Editing a nanobody against an archaeal peptidyl-prolyl cis-trans isomerase

The surface this nanobody covered on its target, an archaeal peptidyl-prolyl cis-trans isomerase, had two main parts: a cluster of aromatic and aliphatic side chains bordered by charged loops, and a patch of strands with prolines nearby. All structures and outcomes here were computed rather than measured, so every effect on binding is a prediction.

Target sequence: MPIKKGDKIKVEYTGTLEDGKVFDTSEGKPPLEFEVGAGKIIKGFDDAVIGMEKGQEKEIKLEPKDAYGDPNPQLVKKVPKDKLPQGQDPKPGMVLALGTPDGQQIPARITEVGDNDITIDLNHPLAGKTLTFKIKVV

Starting nanobody: QVQLVESGGGLVQPGGSLRLSCAASRSIGRLDTNGWYRQAPGKERESVASHFYGGVTFYADSVKGRFTISRDNAKNTVYLQMNSLKPEDTAVYYCTTSHVLYVGPSWGQGTQVTVSS

Backbone model:
Amino acid sequence: MPIKKGDKIKVEYTGTLEDGKVFDTSEGKPPLEFEVGAGKIIKGFDDAVIGMEKGQEKEIKLEPKDAYGDPNPQLVKKVPKDKLPQGQDPKPGMVLALGTPDGQQIPARITEVGDNDITIDLNHPLAGKTLTFKIKVV
Amino acid sequence: QVQLVESGGGLVQPGGSLRLSCAASRSIGRLDTNGWYRQAPGKERESVASHFYGGVTFYADSVKGRFTISRDNAKNTVYLQMNSLKPEDTAVYYCTTSHVLYVGPSWGQGTQVTVSS
């Protein structure tokens, strides 16, 4: 029976960036199990399994809109250096832990260091990336 | 959802140690983030330790130097090593993770840690 929305399925997969670097894989691990169309898995992956059958393999290429989206400019912020923890020497590429108003800690990547401020990026590290997945229904 | 199962809590005397484990149902990858939070009775939940992509860790001031977050990728397990425990560390400890393919974070059910003389 071809896979449809609402089905609970198991898949094996490998995800790669445009340069061929693997960013995630199920190899050597239990298959990914999820309910199709429930909004729990990134959109393009969830959509791609519809119509597949057990044992079928598929390679897909997801543009940002079907994965982690384009980078959101509103998540790029300037922060004064005097607000940073003491003893830090901020450099581009460093990741900081930031507290949110609701008490959580989230990562932020430094993209620029100015004289009096730094620029941080709160976007998902895969935002703006085109992703390739090899998927096998098991 | 990634299933997260905490273990290793219990009753311990002040100055003692415990190691909490958080077993994940999926692999822990380079882009995943992991955290430990705690909530004492009548208090708000607070972040205790976090491990972010890029190898960056965070520790609350109240536990810095006493607690260490770590990962064992072969076992898909995140640990919180808690040393020099104080009565103020008494709380339910929750682990959390954000996985690459999943939308939103997953949370464990919590494990009780009680530090009592």

Numbering runs sequentially along each chain, without an antibody scheme. At the start, the binder's CDR3 lay against the cluster around target Tyr13, Ile42 and Phe45, with CDR1 alongside, while CDR2 covered the patch around target Val95 and Pro107. Each variant was made from the best design so far, the incumbent.

1. Arg30→Ala shortened a CDR1 residue that had no steady contact with the target. Predicted binding was equivalent to the incumbent's. Alanine found no partner either, and although a few contacts shifted elsewhere, the arginine appeared to contribute little. The edit was not kept.

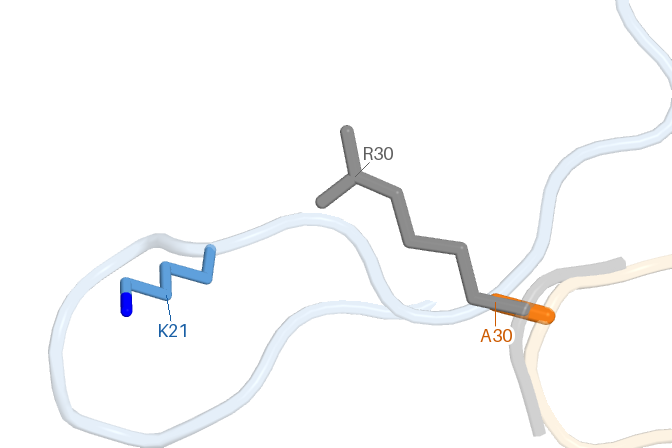
Arg30→Ala near target Lys21, with the old side chain in gray, the new one in orange and the target in blue. Dashes in these pictures mark polar contacts in a single prediction; some don't hold up in repeat predictions, and the text doesn't count them.

2. Phe58→Asn replaced a CDR2 ring that rested on target Ala97 and Gln105. With this edit introduced, modelled binding held steady. Asparagine retained only the Gln105 contact, which suggested that the ring was dispensable. The incumbent stayed.

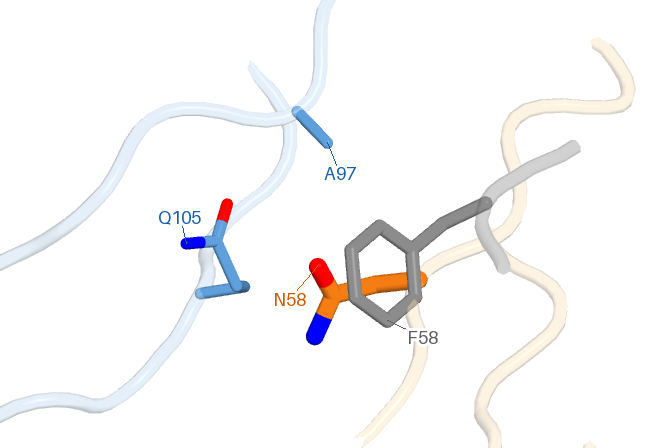
Phe58→Asn beside target Ala97 and Gln105.

3. Tyr102→Thr removed a CDR3 ring lying against target Leu32 and Ile41. The variant came out at parity in predicted affinity and was set aside. Threonine only grazed target Lys40 and Ile41, so the tyrosine's packing was probably worth little on balance.

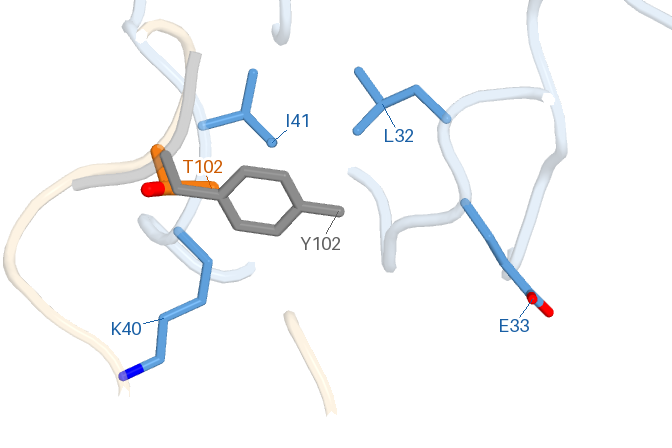
Tyr102→Thr with target Leu32, Glu33, Lys40 and Ile41.

4. Tyr102→Trp enlarged the same ring over target Leu32 and Ile41. This variant's computed affinity was maintained. Tryptophan kept both contacts and added target Phe34 and Lys40. Since neither shrinking nor enlarging the side chain mattered much, the position seemed tolerant, and tyrosine remained.

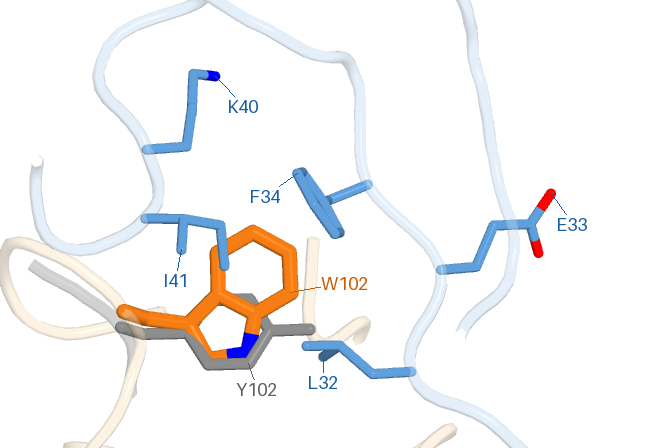
Tyr102→Trp with target Leu32, Phe34, Lys40 and Ile41.

5. Val103→Arg changed a CDR3 residue that touched target Lys40 and Ile41 and shared a backbone-to-backbone hydrogen bond with Lys40. Against the incumbent, the variant tied on predicted affinity. Arginine lost Ile41 but preserved both interactions with Lys40, while binder Tyr102 also reached Lys40 and binder Ile28 gained a backbone hydrogen bond to target Lys29. A main-chain bond can survive a side-chain swap, which may explain the tie. Valine stayed.

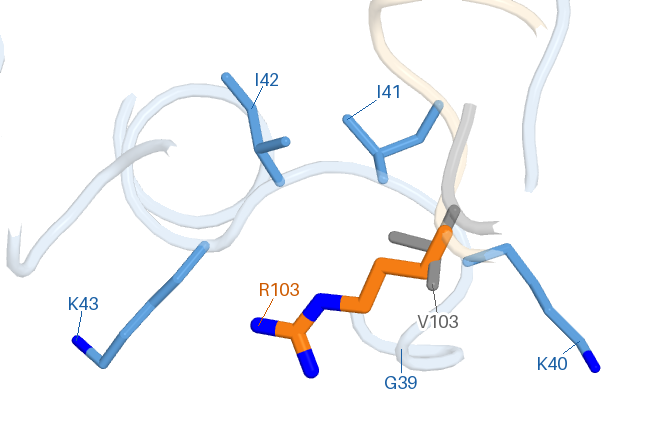
Val103→Arg along the target stretch from Gly39 to Lys43.

6. Leu101→Asn altered the CDR3 residue nestled among target Tyr13, Ile42, Phe45 and Phe133, its backbone hydrogen-bonded to that of Ile42. Relative to the incumbent, expected affinity was sharply lowered, and the edit was dropped. The variant could not be placed reliably on the target, leaving no new contacts to interpret. Asparagine is close to leucine in size, so the likely problem was polarity: burying an amide among hydrophobic side chains costs it its hydrogen bonds to water.

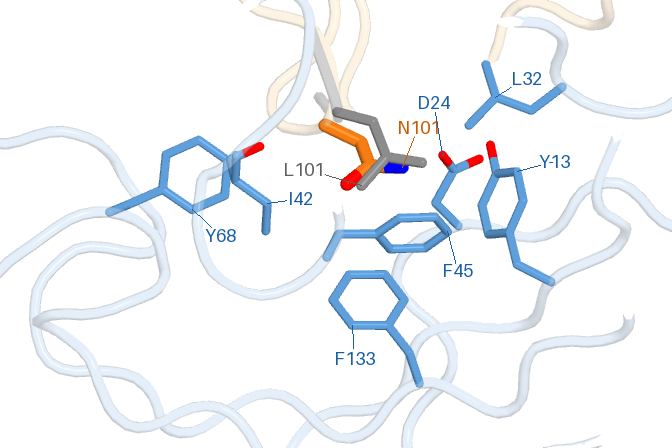
Leu101→Asn among target Tyr13, Ile42, Phe45, Tyr68 and Phe133.

7. His99→Tyr exchanged rings at a CDR3 position without a lasting target contact. Predicted binding was better, and the variant became the incumbent. Tyrosine made no lasting contact either, so the contacts did not explain the gain. An effect on the loop's own shape was one possibility.

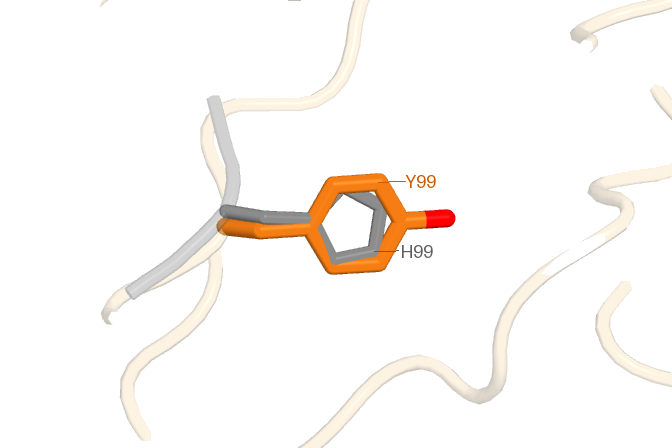
His99→Tyr, with no target residue near enough to be drawn.

8. Tyr53→Val shrank a CDR2 side chain that spanned target Val95, Pro107 and Pro125. Once it was introduced, modelled binding declined. Valine just brushed Pro125. Aromatic faces sit well against proline rings, and the short, branched replacement presumably could not cover the same patch. Tyrosine was retained.

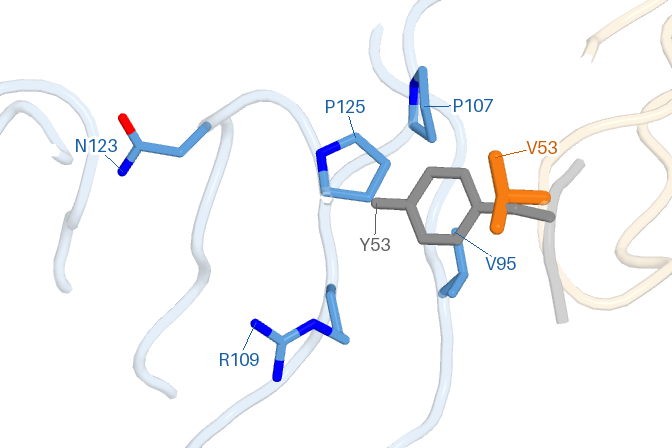
Tyr53→Val facing target Val95, Pro107 and Pro125.

9. Arg30→Ala was tried again, now alongside binder Tyr99, in a model where the arginine sat near the similarly charged target Lys21. The result was parity in predicted affinity. Alanine had no steady partner, while binder Arg26 gained packing against target Leu32 and binder Tyr37 a hydrogen bond to target Gln104. Any repulsion relieved was apparently minor, and the incumbent stood.

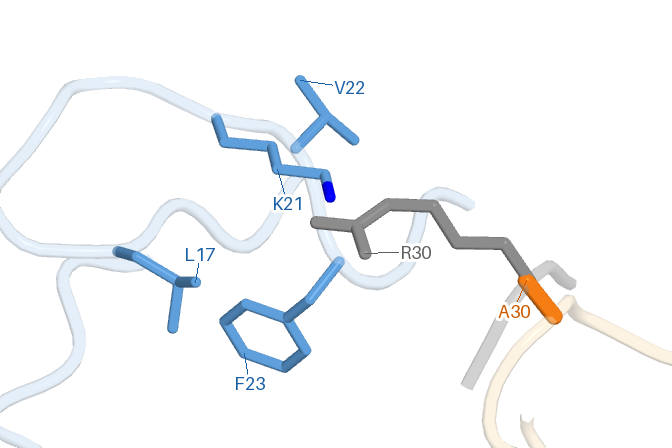
Arg30→Ala with target Leu17, Lys21, Val22 and Phe23.

10. Leu31→Gly deleted a CDR1 side chain that leaned on target Leu126. The variant's computed affinity decreased, so leucine stayed. Glycine scarcely reached target Phe23, and binder Val100 lost its packing against target Tyr68. Reduced hydrophobic burial was a plausible cause, perhaps compounded by a more flexible loop.

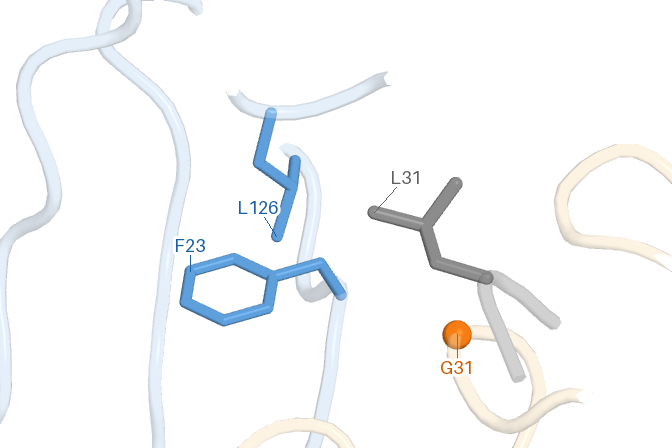
Leu31→Gly beside target Phe23 and Leu126.

11. Arg30→Ile put a branched hydrophobic side chain in place of the positive charge near target Lys21. The variant tied with the incumbent on expected affinity and was not adopted. Isoleucine skimmed target Val22 and Phe23, probably too lightly to bury useful surface.

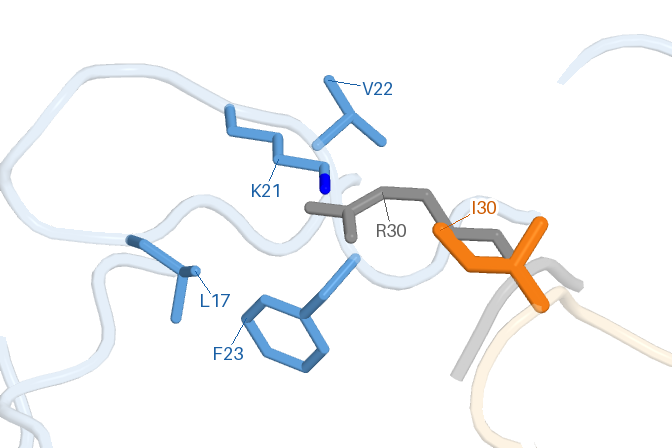
Arg30→Ile with target Leu17, Lys21, Val22 and Phe23.

12. Arg26→Thr replaced a CDR1 residue that formed a salt bridge with target Asp24 and both lay against and hydrogen-bonded to target Tyr13. Relative to the incumbent, predicted affinity was lowered. Threonine made only glancing contact along target Pro30 to Glu33, and binder Val103 came off target Ile41. Binder Ser27, Ile28 and Tyr102 gained hydrogen bonds to target Pro30, Lys29 and Glu33, respectively, but these seemingly could not make up for arginine's reach and charge. The edit was discarded.

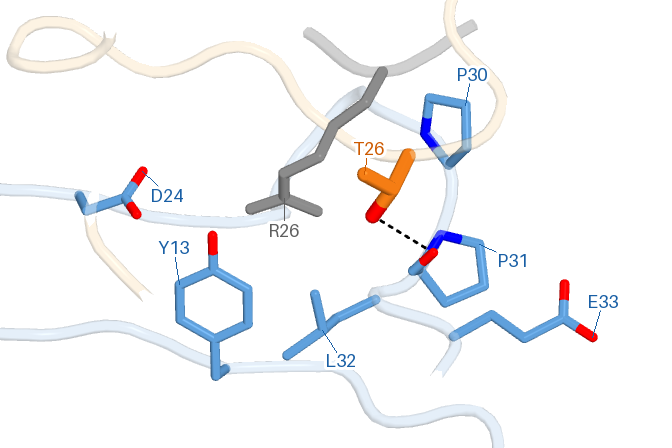
Arg26→Thr with target Tyr13, Asp24 and Pro30 through Glu33.

13. Ile28→Phe placed a ring at a CDR1 position that had no consistent target contact. Modelled binding was better, making this the new incumbent. Phenylalanine only brushed target Lys29, while binder Tyr102 gained a hydrogen bond to the backbone of target Glu33. That bond had also appeared in the losing Arg26→Thr variant, so it was no guarantee of improvement. The benefit may have been indirect, through how the loops settled.

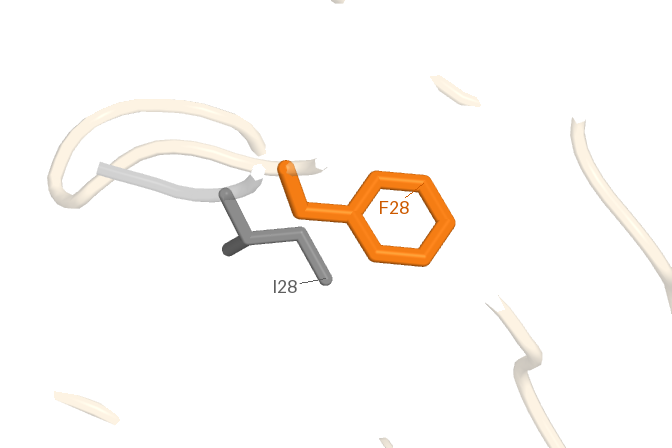
Ile28→Phe, with no target residue close enough to be drawn.

14. Phe58→Gly removed the CDR2 side chain resting on target Ala97 and Gln105. With this edit in the incumbent, predicted binding improved, and it was carried forward. Glycine hardly met either residue, but binder Val56 now settled against Ala97. Since asparagine had only tied, losing the ring was probably not the whole story. Glycine's minimal size or backbone freedom may have allowed a closer fit, though the two edits were tested in different backgrounds.

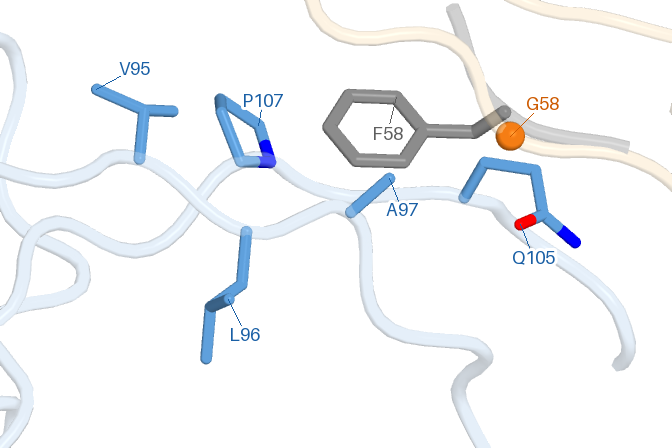
Phe58→Gly with target Val95, Leu96, Ala97, Gln105 and Pro107.

15. Arg30→Ala was applied to the updated incumbent, where the arginine lightly touched target Val22 and Phe23. Predicted affinity was again at parity. Alanine held no steady contact, consistent with a position at the margin of the interface, and arginine remained.

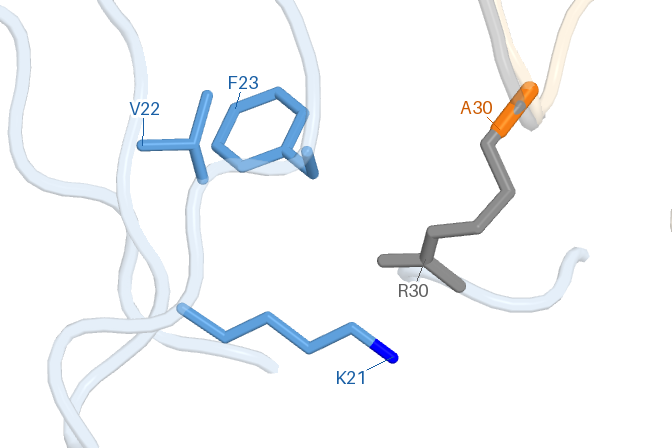
Arg30→Ala near target Lys21, Val22 and Phe23.

The best design overall combined His99→Tyr, Ile28→Phe and Phe58→Gly. It was predicted to bind far better than the starting nanobody, and its interface was modelled with confidence.

Final nanobody: QVQLVESGGGLVQPGGSLRLSCAASRSFGRLDTNGWYRQAPGKERESVASHFYGGVTGYADSVKGRFTISRDNAKNTVYLQMNSLKPEDTAVYYCTTSYVLYVGPSWGQGTQVTVSS

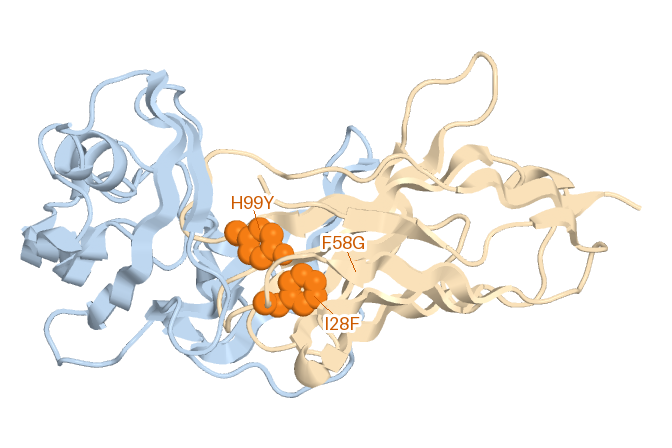
The whole final complex, with the target in pale blue, the binder in pale orange and the changes at binder positions 28, 58 and 99 as orange spheres.

For this target, the predictions favor above all a hydrophobic side chain such as leucine at binder position 101, seated among target Tyr13, Ile42, Phe45 and Phe133. In the final model, backbone hydrogen bonds from binder Val100, Leu101 and Val103 to target Tyr68, Ile42 and Lys40 accompanied that anchor. The predictions also favor a broad aromatic at binder 53 over target Val95, Pro107 and Pro125, a leucine-like side chain at binder 31 against target Phe23 and Leu126, and arginine at binder 26. That arginine kept its hydrogen bond to target Tyr13 in the final model, although the earlier salt bridge was no longer evident.

Around those binder positions, the predictions favor tyrosine at 99, phenylalanine at 28 and glycine at 58, none of which made much direct contact. Positions 30, 102 and 103 tolerated every replacement tried, and added contacts there brought no predicted gain. The edits to avoid are those that put a polar residue at 101 or cut back the side chains at 26, 31 and 53.